Biochemist: Which surface of the target, the UPF0235 protein BHK69_03685 from Alphaproteobacteria, does the binder cover?

Structural biologist: One face built from helix and strand. The helices supply mostly small and greasy residues, among them A91, L94, A95, A98 and L101. The neighboring strands add W4, V29 and L39, plus two acids, E6 and E37. The binder is a nanobody, and each chain is numbered sequentially from its first residue. No binding has been measured here: the structures and the outcomes are all computed.

Biochemist: Here are the two starting sequences.
Target: MPAWRESPDGLLLSVRLTPRGGRDGLDGVETLADGREVLKVRVRASPSDGEANAALVALLAKLLGLPRSRVTLVAGASARSKTVLLEGDSATLLARLAAFLAAG
Starting nanobody: EVQLVESGGGLVQPGGSLRLSCAASGYTFSIYFIGWYRQAPGKGREFVAAILSDGRTPYADSVKGRFTISRDNSKNTVYLQMNSLRAEDTAVYYCAALLRGRYRPDYWGQGTQVTVSS

Structure prediction before any mutation:
């Protein structure tokens, strides 16, 4: 299962969030033991009480030029593995996201 | 493997036009999209336009109505027609390919310089 997939409402991301990571950013994709892919994301924010979740939402909104209201944590609020919906045209969102993943 | 070669960059006056080409070779059958990205000095890489295998053509807001992306499948070539060019369009333009089943575009051209100056 890829880390991103298109949906009628936009682009769904499978994310593994690392709080207190020293910086906010994307760390590439990890393939889990069951073959699922996750986009690794780190944030400086503390793991407590939605601070890391809010930082994740803010980071993705900033990178993709979306208002925060179009970035929704749809699963995994209390887990490190999360599903995020980016609302909008999925082709545009994917093409924009790709700029940040290619930097290796 | 996919190889991408850009051409068509150059120096042009504001209001002018250029057409960039991105010739693809190798396992082009597996390409999910080919996209154009640009990078001005001291700035990050910016999405410009892409063409997906199903024909969708997303554009960045800053270029909508001025740039048109198209594809000639018989030549495995993607074109970016850039009209009404402005100084802020000055950048190195890169084409990149995302393959089906991949999470990032692993294949990039070497880039072609576009300079818009009076």
């Amino acid at each position: 299962m890829p880390a991103w997939r298109e949906s009628p409402d936009g682009l769904l991301l499978s994310v593994r969030l690392t709080p207190r990571g020293g910086r906010d950013g994307l760390d590439g994709v990890e393939t889990l033991a069951d073959g699922r892919e996750v986009l690794k994301v780190r944030v400086r924010a503390s793991p407590s009480d939605g601070e890391a979740n809010a930082a994740l939402v803010a980071l993705l909104a900033k990178l993709l030029g979306l208002p925060r209201s179009r970035v929704t944590l749809v699963a995994g609020a209390s887990a490190r593995s999360k599903t995020v919906l980016l609302e909008g045209d999925s082709a545009t969102l994917l093409a924009r996201l790709a700029a940040f993943l290619a930097a290796g | 493997e996919v190889q991408l070669v850009e051409s068509g960059g150059g120096l042009v006056q504001p209001g002018g036009s250029l057409r960039l080409s991105c010739a693809a070779s190798g396992y082009t059958f597996s390409i999910y999209f080919i996209g154009w990205y640009r990078q001005a000095p001291g700035k990050g890489r910016e999405f410009v336009a892409a063409i997906l295998s199903d024909g969708r053509t997303p554009y960045a807001d800053s270029v909508k109505g001025r740039f048109t992306i198209s594809r000639d499948n018989s030549k495995n070539t993607v074109y970016l027609q850039m009209n009404s060019l402005r100084a802020e369009d000055t950048a190195v333009y890169y084409c990149a390919a995302l393959l089906r089943g991949r999470y990032r575009p692993d294949y990039w051209g070497q880039g072609t310089q576009v300079t818009v100056s009076s």
The first mutant combines L99S and Y103F, both in CDR3. How does it compare with the starting design?

Structural biologist: It far outperforms the start in silico and becomes the baseline. In the start, L99 has no steady target contact, and Y103 packs only against the target's V29. Now S99 lightly meets W4, while F103 reaches a broad patch: A3, W4, L13, V29, E37, V38, L39, L97 and L101. The backbone of F103 also hydrogen-bonds to E37. A phenyl ring probably suits this largely greasy patch, but the mutations come together, so neither can claim the gain.

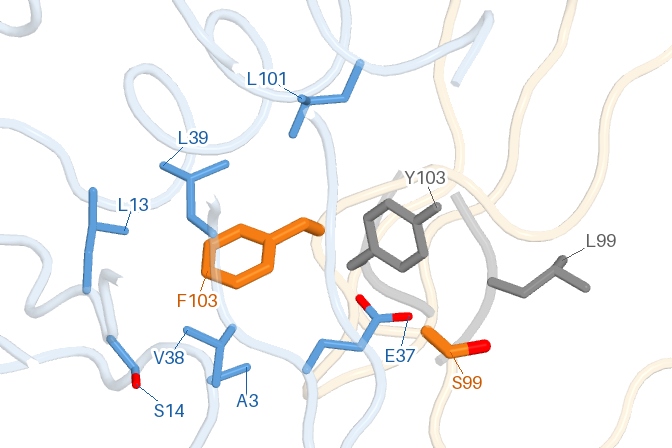
Close-up of Y103F and L99S, with old side chains gray, new ones orange, and target residues A3, L13, S14, E37, V38, L39 and L101 blue. Here and below, any dashes link polar atoms that lie close in one sampled model; some don't hold up in repeat predictions, and the text doesn't count them.

Biochemist: Next is G101K, also in CDR3. What happens when that glycine becomes a lysine?

Structural biologist: Predicted binding is far weaker, so G101 stays. The glycine lies lightly against the target's A3, W4 and E37; the lysine only grazes P2 and E37. Nearby, R102 and F103 both lose packing against E37, and F103 also leaves V38, though it gains L94. Lysine's positive charge near E37 doesn't rescue the mutant, which suggests that the added bulk is the problem.

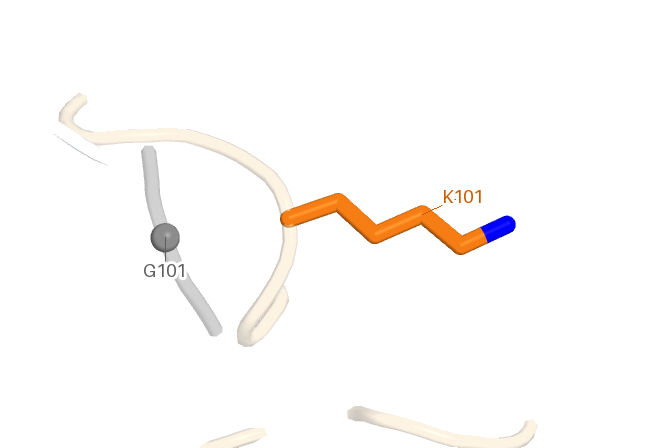
Close-up of G101K, with the old binder laid onto the new pose and no target residue close enough to be drawn.

Biochemist: And G101Y, which puts an aromatic side chain there instead?

Structural biologist: This mutant also ranks far worse, and the baseline is unchanged. Y101 makes only slight contact with the target's P2 and E37. The changes nearby match those seen with lysine: R102 and F103 lose packing on E37, F103 loses V38, and F103 picks up L94. Since a charged chain and an aromatic one share this pattern, size seems the likelier cause than charge.

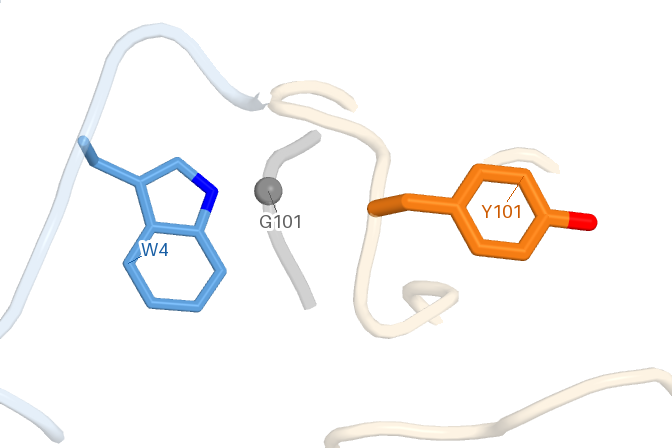
Close-up of G101Y, with target residue W4 drawn.

Biochemist: One position earlier in CDR3 is R100. What does R100N do?

Structural biologist: Its predicted affinity is higher than the baseline's, so N100 is carried forward. The contacts don't explain why. Both the arginine and the asparagine touch the target's W4 only lightly, and no other contact changes. The mutation removes a positive charge and shortens the side chain, but nothing in the modelled interface says which of these matters, if either does.

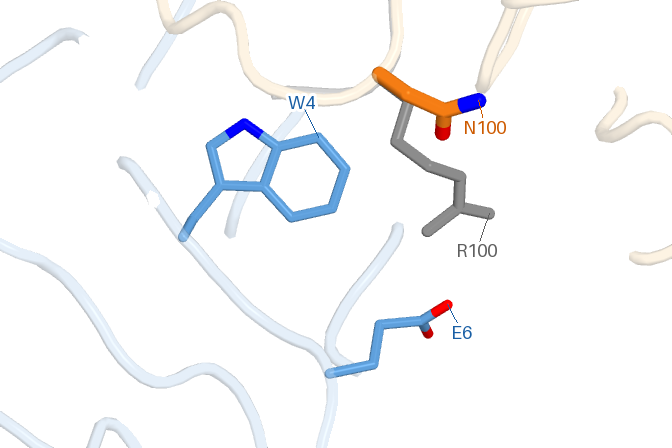
Close-up of R100N, with target residues W4 and E6 drawn.

Biochemist: Moving to CDR2, what about L52V?

Structural biologist: L52V is expected to be a stronger binder, and it joins the baseline. Again, the contacts offer no reason. L52 packs against the target's A91, whereas the smaller V52 only brushes it, so the mutant ranks better with less contact at this spot. That is a useful caution: more contact at one position doesn't always go with a better prediction.

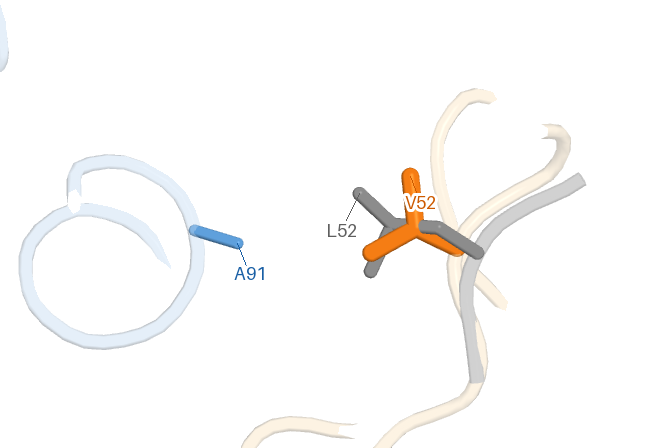
Close-up of L52V, with target residue A91 drawn.

Biochemist: F33 in CDR1 faces the target's helix. Suppose it becomes isoleucine, F33I?

Structural biologist: The mutant underperforms by a wide margin in silico, and F33 is kept. The phenylalanine packs firmly against the target's A95. I33 is still greasy, but it has only light contact with A91, L94 and A95. The likely reason is that the smaller, non-aromatic side chain can't replace the surface the ring provides.

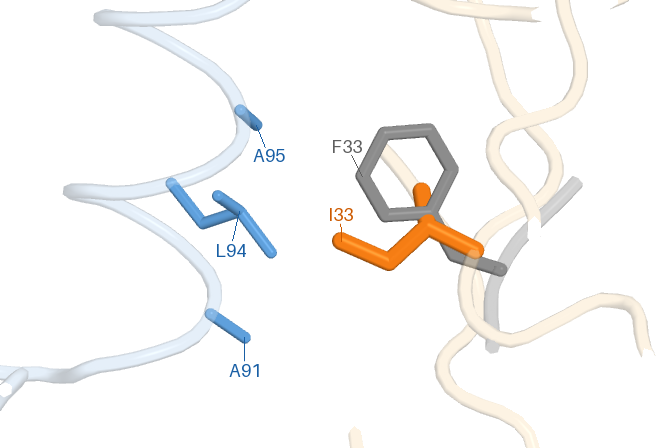
Close-up of F33I, with target residues A91, L94 and A95 drawn.

Biochemist: P58 sits in CDR2. How does P58G fare?

Structural biologist: It is expected to be a much weaker binder, so the proline stays. P58 packs on the target's A91 and T92. G58 has no side chain to do that, and keeps just a faint contact with D89 and T92. F33 gains packing on L94, yet this doesn't make up for the change. Lost side-chain surface is a reasonable explanation.

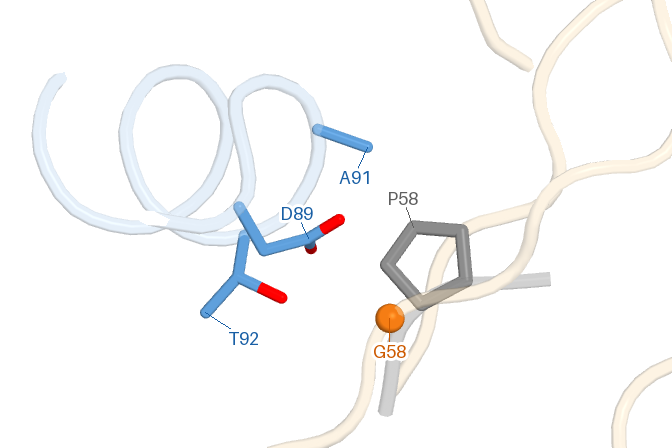
Close-up of P58G, with target residues D89, A91 and T92 drawn.

Biochemist: The next mutant changes two arginines at once: R56V in CDR2 and R102Y in CDR3. What do they do together?

Structural biologist: Together they rank far worse, and both arginines remain. In the baseline, each forms a salt bridge with an acid on the target: R56 with E6, and R102 with E37. The backbone of R102 also hydrogen-bonds to W4. The model doesn't place V56 or Y102 reliably, so their new contacts can't be read. Neither replacement carries a positive charge, which probably hurts beside two acids, but this pair can't show how much each arginine matters.

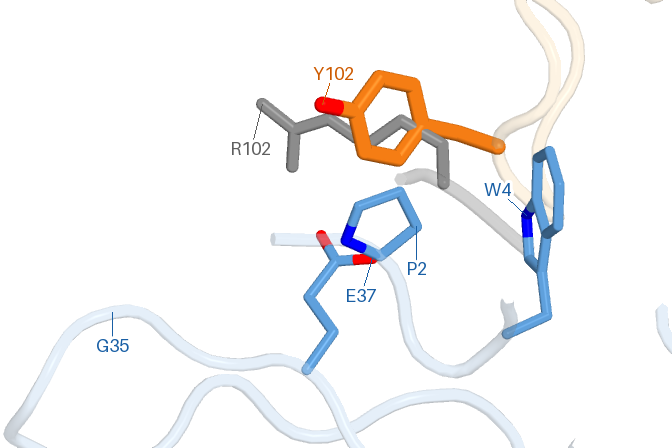
Close-up of R102Y, with target residues P2, W4, G35 and E37 drawn.

Biochemist: Back to position 103, now a phenylalanine. What about F103D?

Structural biologist: Predicted binding is far weaker, and F103 stays. D103 keeps packing on the target's V29 and adds P2, and its side chain hydrogen-bonds to the backbone of A3. In exchange, the broad contact with W4, V38, L39, L97 and L101 disappears, as does the backbone hydrogen bond to E37. The aspartate also sits near E37, which has the same negative charge. Putting a charged group in a greasy patch, close to a like charge, is the probable fault.

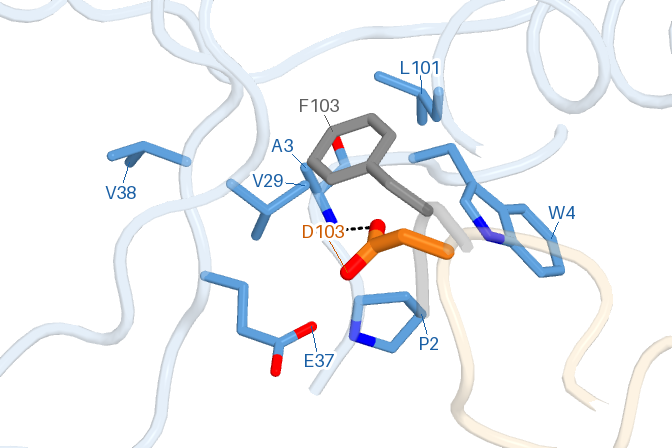
Close-up of F103D, with target residues P2, A3, W4, V29, E37, V38 and L101 drawn.

Biochemist: Then a gentler change at the same position: F103Y, which restores the original residue in the current baseline?

Structural biologist: It ranks worse, though the drop is less severe than with aspartate, and F103 is retained. Y103 preserves all the packing and the backbone hydrogen bond to E37. It even adds packing on the target's L13 and side-chain hydrogen bonds to the backbones of A3 and S14. On contacts alone it should look good. One possible reason it doesn't is that placing a polar hydroxyl in a mostly greasy patch costs more than the new hydrogen bonds return.

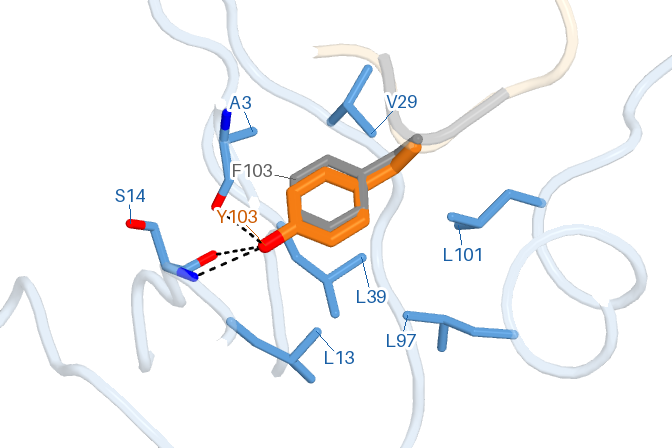
Close-up of F103Y, with target residues A3, L13, S14, V29, L39, L97 and L101 drawn.

Biochemist: Let's take R56 on its own. What does R56L do?

Structural biologist: Its predicted affinity is much lower, so R56 remains. This mutant isolates the position: the salt bridge to the target's E6 goes, and the model gives L56 no reliable placement. Leucine offers a greasy side chain but no charge to pair with the acid, which is probably why it fails to substitute.

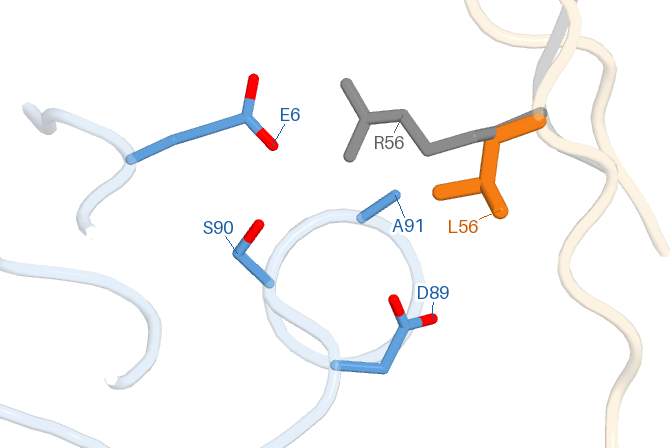
Close-up of R56L, with the variant laid onto the earlier design's pose and target residues E6, D89, S90 and A91 drawn.

Biochemist: Another pair in CDR3: G101I with P105N?

Structural biologist: The double mutant is predicted to bind far more weakly, and neither mutation is kept. I101 only skims the target's E37, and N105 has a light touch on A98 where P105 packs against it. Elsewhere, R102 loses its backbone hydrogen bond to W4, and F103 gives up E37 and V38 while gaining L94. Bulk at 101 is again a plausible problem, but the share due to P105N can't be separated here.

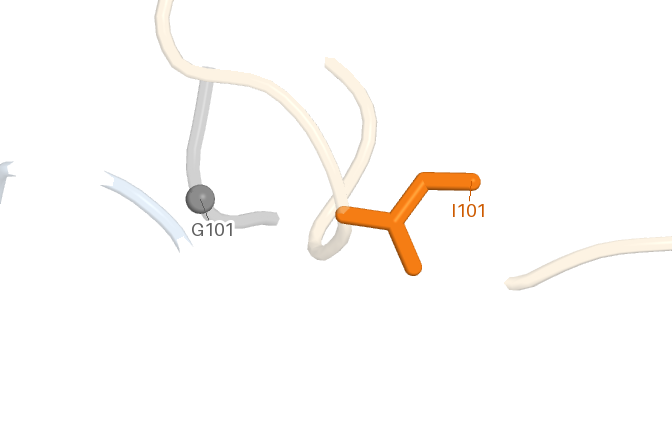
Close-up of G101I, with the old binder laid onto the new pose and no target residue close enough to be drawn.

Biochemist: And R102 by itself, as R102G?

Structural biologist: It far underperforms the baseline in silico, so R102 stays. G102 keeps the backbone hydrogen bond to the target's W4 but has no side chain to form the salt bridge with E37. R104 also loses its packing on V29. Since the backbone bond survives, the missing charge pair is the likelier reason for the fall.

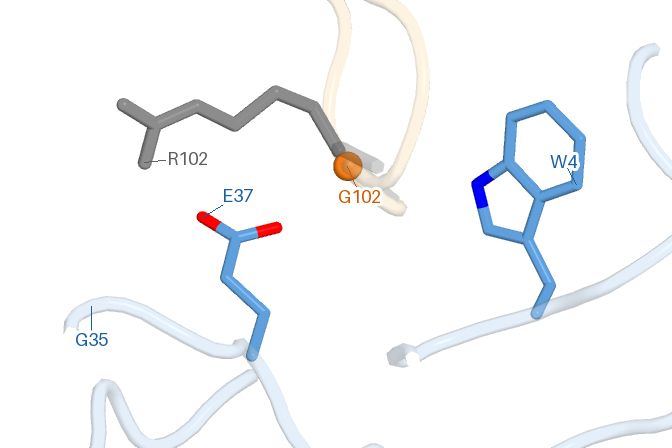
Close-up of R102G, with target residues W4, G35 and E37 drawn.

Biochemist: P105 packs on the target's helix. Would a large aromatic do that job, as in P105W?

Structural biologist: The model expects a much weaker binder, and the proline is retained. W105 still packs on the target's A98, so the local contact isn't what is lost. The differences lie elsewhere: R102 loses its salt bridge with E37, F103 loses packing on E37, and F47 leaves R96. Y32 gains A91, L98 gains W4, and G101 gains a backbone hydrogen bond with A3. The tryptophan's size may disturb the neighboring contacts.

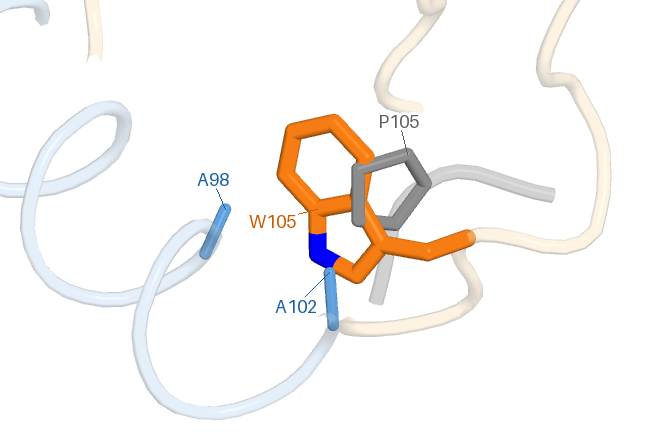
Close-up of P105W, with target residues A98 and A102 drawn.

Biochemist: The next mutant joins Y32L in CDR1 to F103Y in CDR3. What is the result?

Structural biologist: The pair ranks far worse, leaving the baseline as it was. Y32 packs on the target's W4, E6 and L94 and hydrogen-bonds to E6; L32 has only a light contact with L94. Y103 hydrogen-bonds to E37 and to the backbone of A3, but loses V38, L39, L97 and L101. The R102 salt bridge to E37 vanishes too. F103Y alone gives a smaller drop, so Y32L may add harm, though the pair doesn't isolate it.

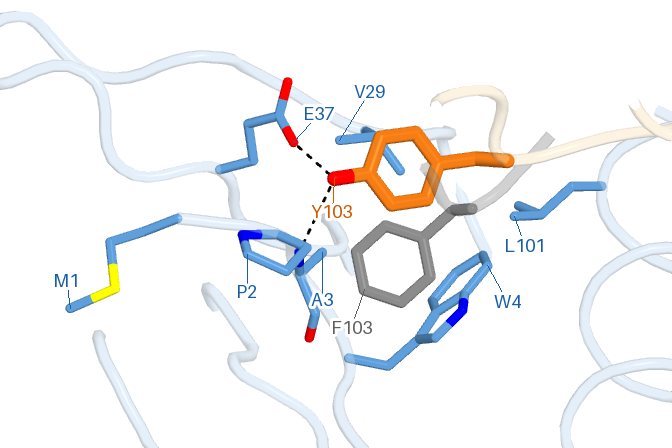
Close-up of F103Y, with target residues M1, P2, A3, W4, V29, E37 and L101 drawn.

Biochemist: What about Y32G together with R56K, which keeps a positive charge at 56?

Structural biologist: Predicted binding is far weaker, and both original residues stay. Neither G32 nor K56 is placed with confidence. The baseline's contacts from Y32 and the salt bridge from R56 to the target's E6 are no longer seen. Losing the tyrosine side chain is a likely part of the cost, but this mutant can't tell us whether lysine would serve at 56 on its own.

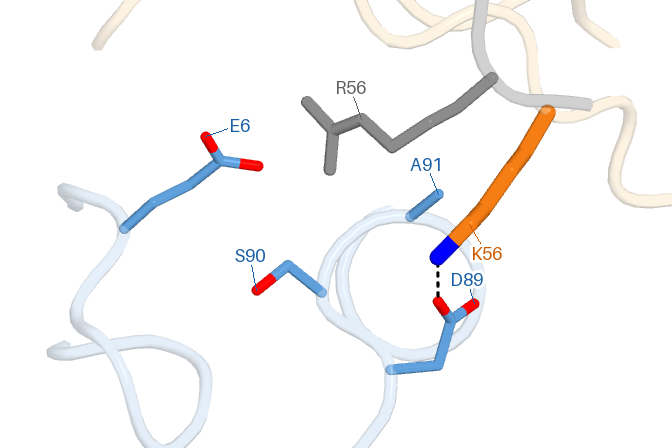
Close-up of R56K, with target residues E6, D89, S90 and A91 drawn.

Biochemist: Then Y32I, with nothing else changed?

Structural biologist: It is expected to be a far weaker binder, so Y32 is kept. I32 still packs on the target's W4 but loses E6 and L94, along with the hydrogen bond to E6. F33 gains L94 and F103 gains L13, without rescuing the mutant. Isoleucine is greasy but can't form a side-chain hydrogen bond, which probably explains part of the loss.

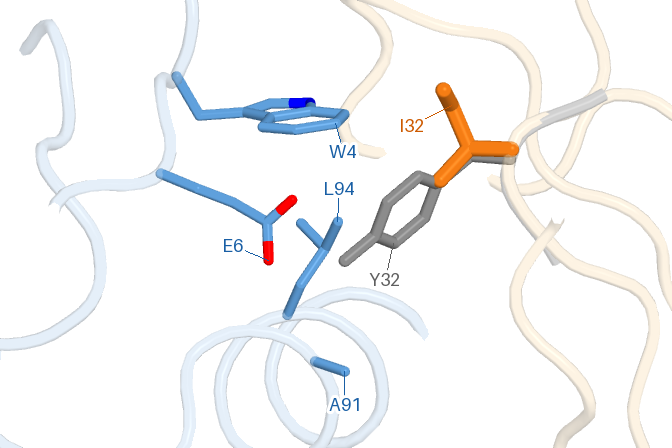
Close-up of Y32I, with target residues W4, E6, A91 and L94 drawn.

Biochemist: And G101I, this time without P105N?

Structural biologist: Even alone, it ranks far worse, and the glycine remains. I101 has only marginal contact with the target's E37. F103 gains L13 and L94 but loses E37 and V38. Lysine, tyrosine and isoleucine differ in chemistry yet all fail here, so their shared bulk is the most economical explanation.

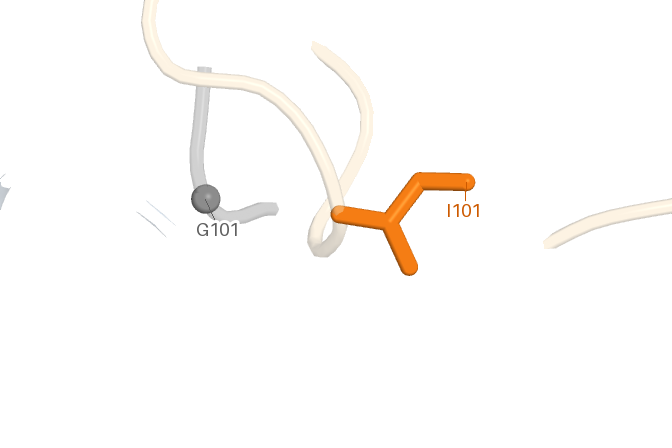
Close-up of G101I, with the old binder laid onto the new pose and no target residue close enough to be drawn.

Biochemist: One more pair: Y32W with G101S?

Structural biologist: Predicted affinity is far lower, and neither mutation is adopted. W32 keeps packing on the target's W4 and L94, but the contact and hydrogen bond with E6 are gone. S101 slightly touches P2. R102 loses its salt bridge with E37, and F103 loses A3 and V38. An aromatic ring at 32 seems insufficient without the bond to E6, but the two mutations can't be judged separately.

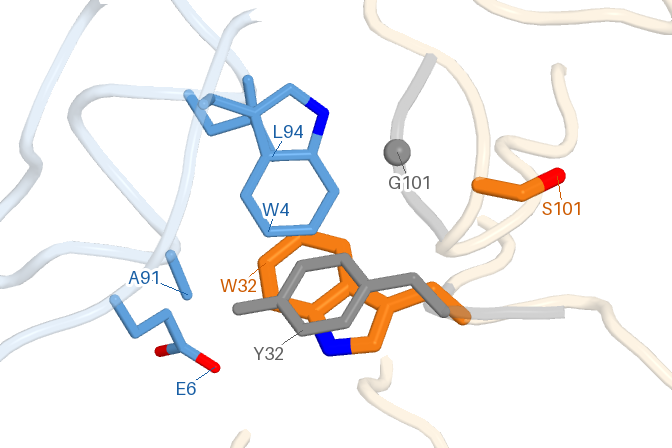
Close-up of Y32W and G101S, with target residues W4, E6, A91 and L94 drawn.

Biochemist: So which design finishes best?

Structural biologist: The baseline carrying L99S, Y103F, R100N and L52V. It ranks far better than the start, and its interface is modelled with confidence.
Final nanobody: EVQLVESGGGLVQPGGSLRLSCAASGYTFSIYFIGWYRQAPGKGREFVAAIVSDGRTPYADSVKGRFTISRDNSKNTVYLQMNSLRAEDTAVYYCAALSNGRFRPDYWGQGTQVTVSS

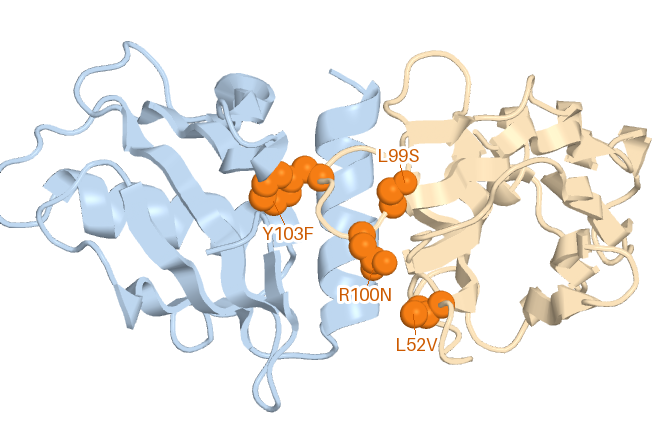
The whole final complex, with the target pale blue, the binder pale orange, and the side chains that differ from the start shown as orange spheres.

Biochemist: What, then, does this target want from a binder?

Structural biologist: The predictions favor a greasy aromatic at 103, set against the patch around the target's W4, V29, L39 and L101. Phenylalanine ranks above tyrosine there, and aspartate does far worse. They also favor arginines facing the two acids: R56 for E6 and R102 for E37. Uncharged replacements fail at both positions, while lysine at 56 is tested only alongside Y32G.

In CDR1, they favor tyrosine at 32, which combines packing with a hydrogen bond to E6, and phenylalanine at 33, against A95. P58 suits A91 and T92, where glycine gives too little. P105 suits A98: tryptophan does far worse, and asparagine is tested only beside G101I.

Biochemist: And what should a designer avoid?

Structural biologist: Side chains at 101, where lysine, tyrosine and isoleucine each fail alone; serine appears only with Y32W, so its own effect is open. Avoid negative charge near E37 as well. N100 and V52 are favored, but for reasons the contacts don't reveal, and S99 is never separated from Y103F. Those three are observations to test, not rules.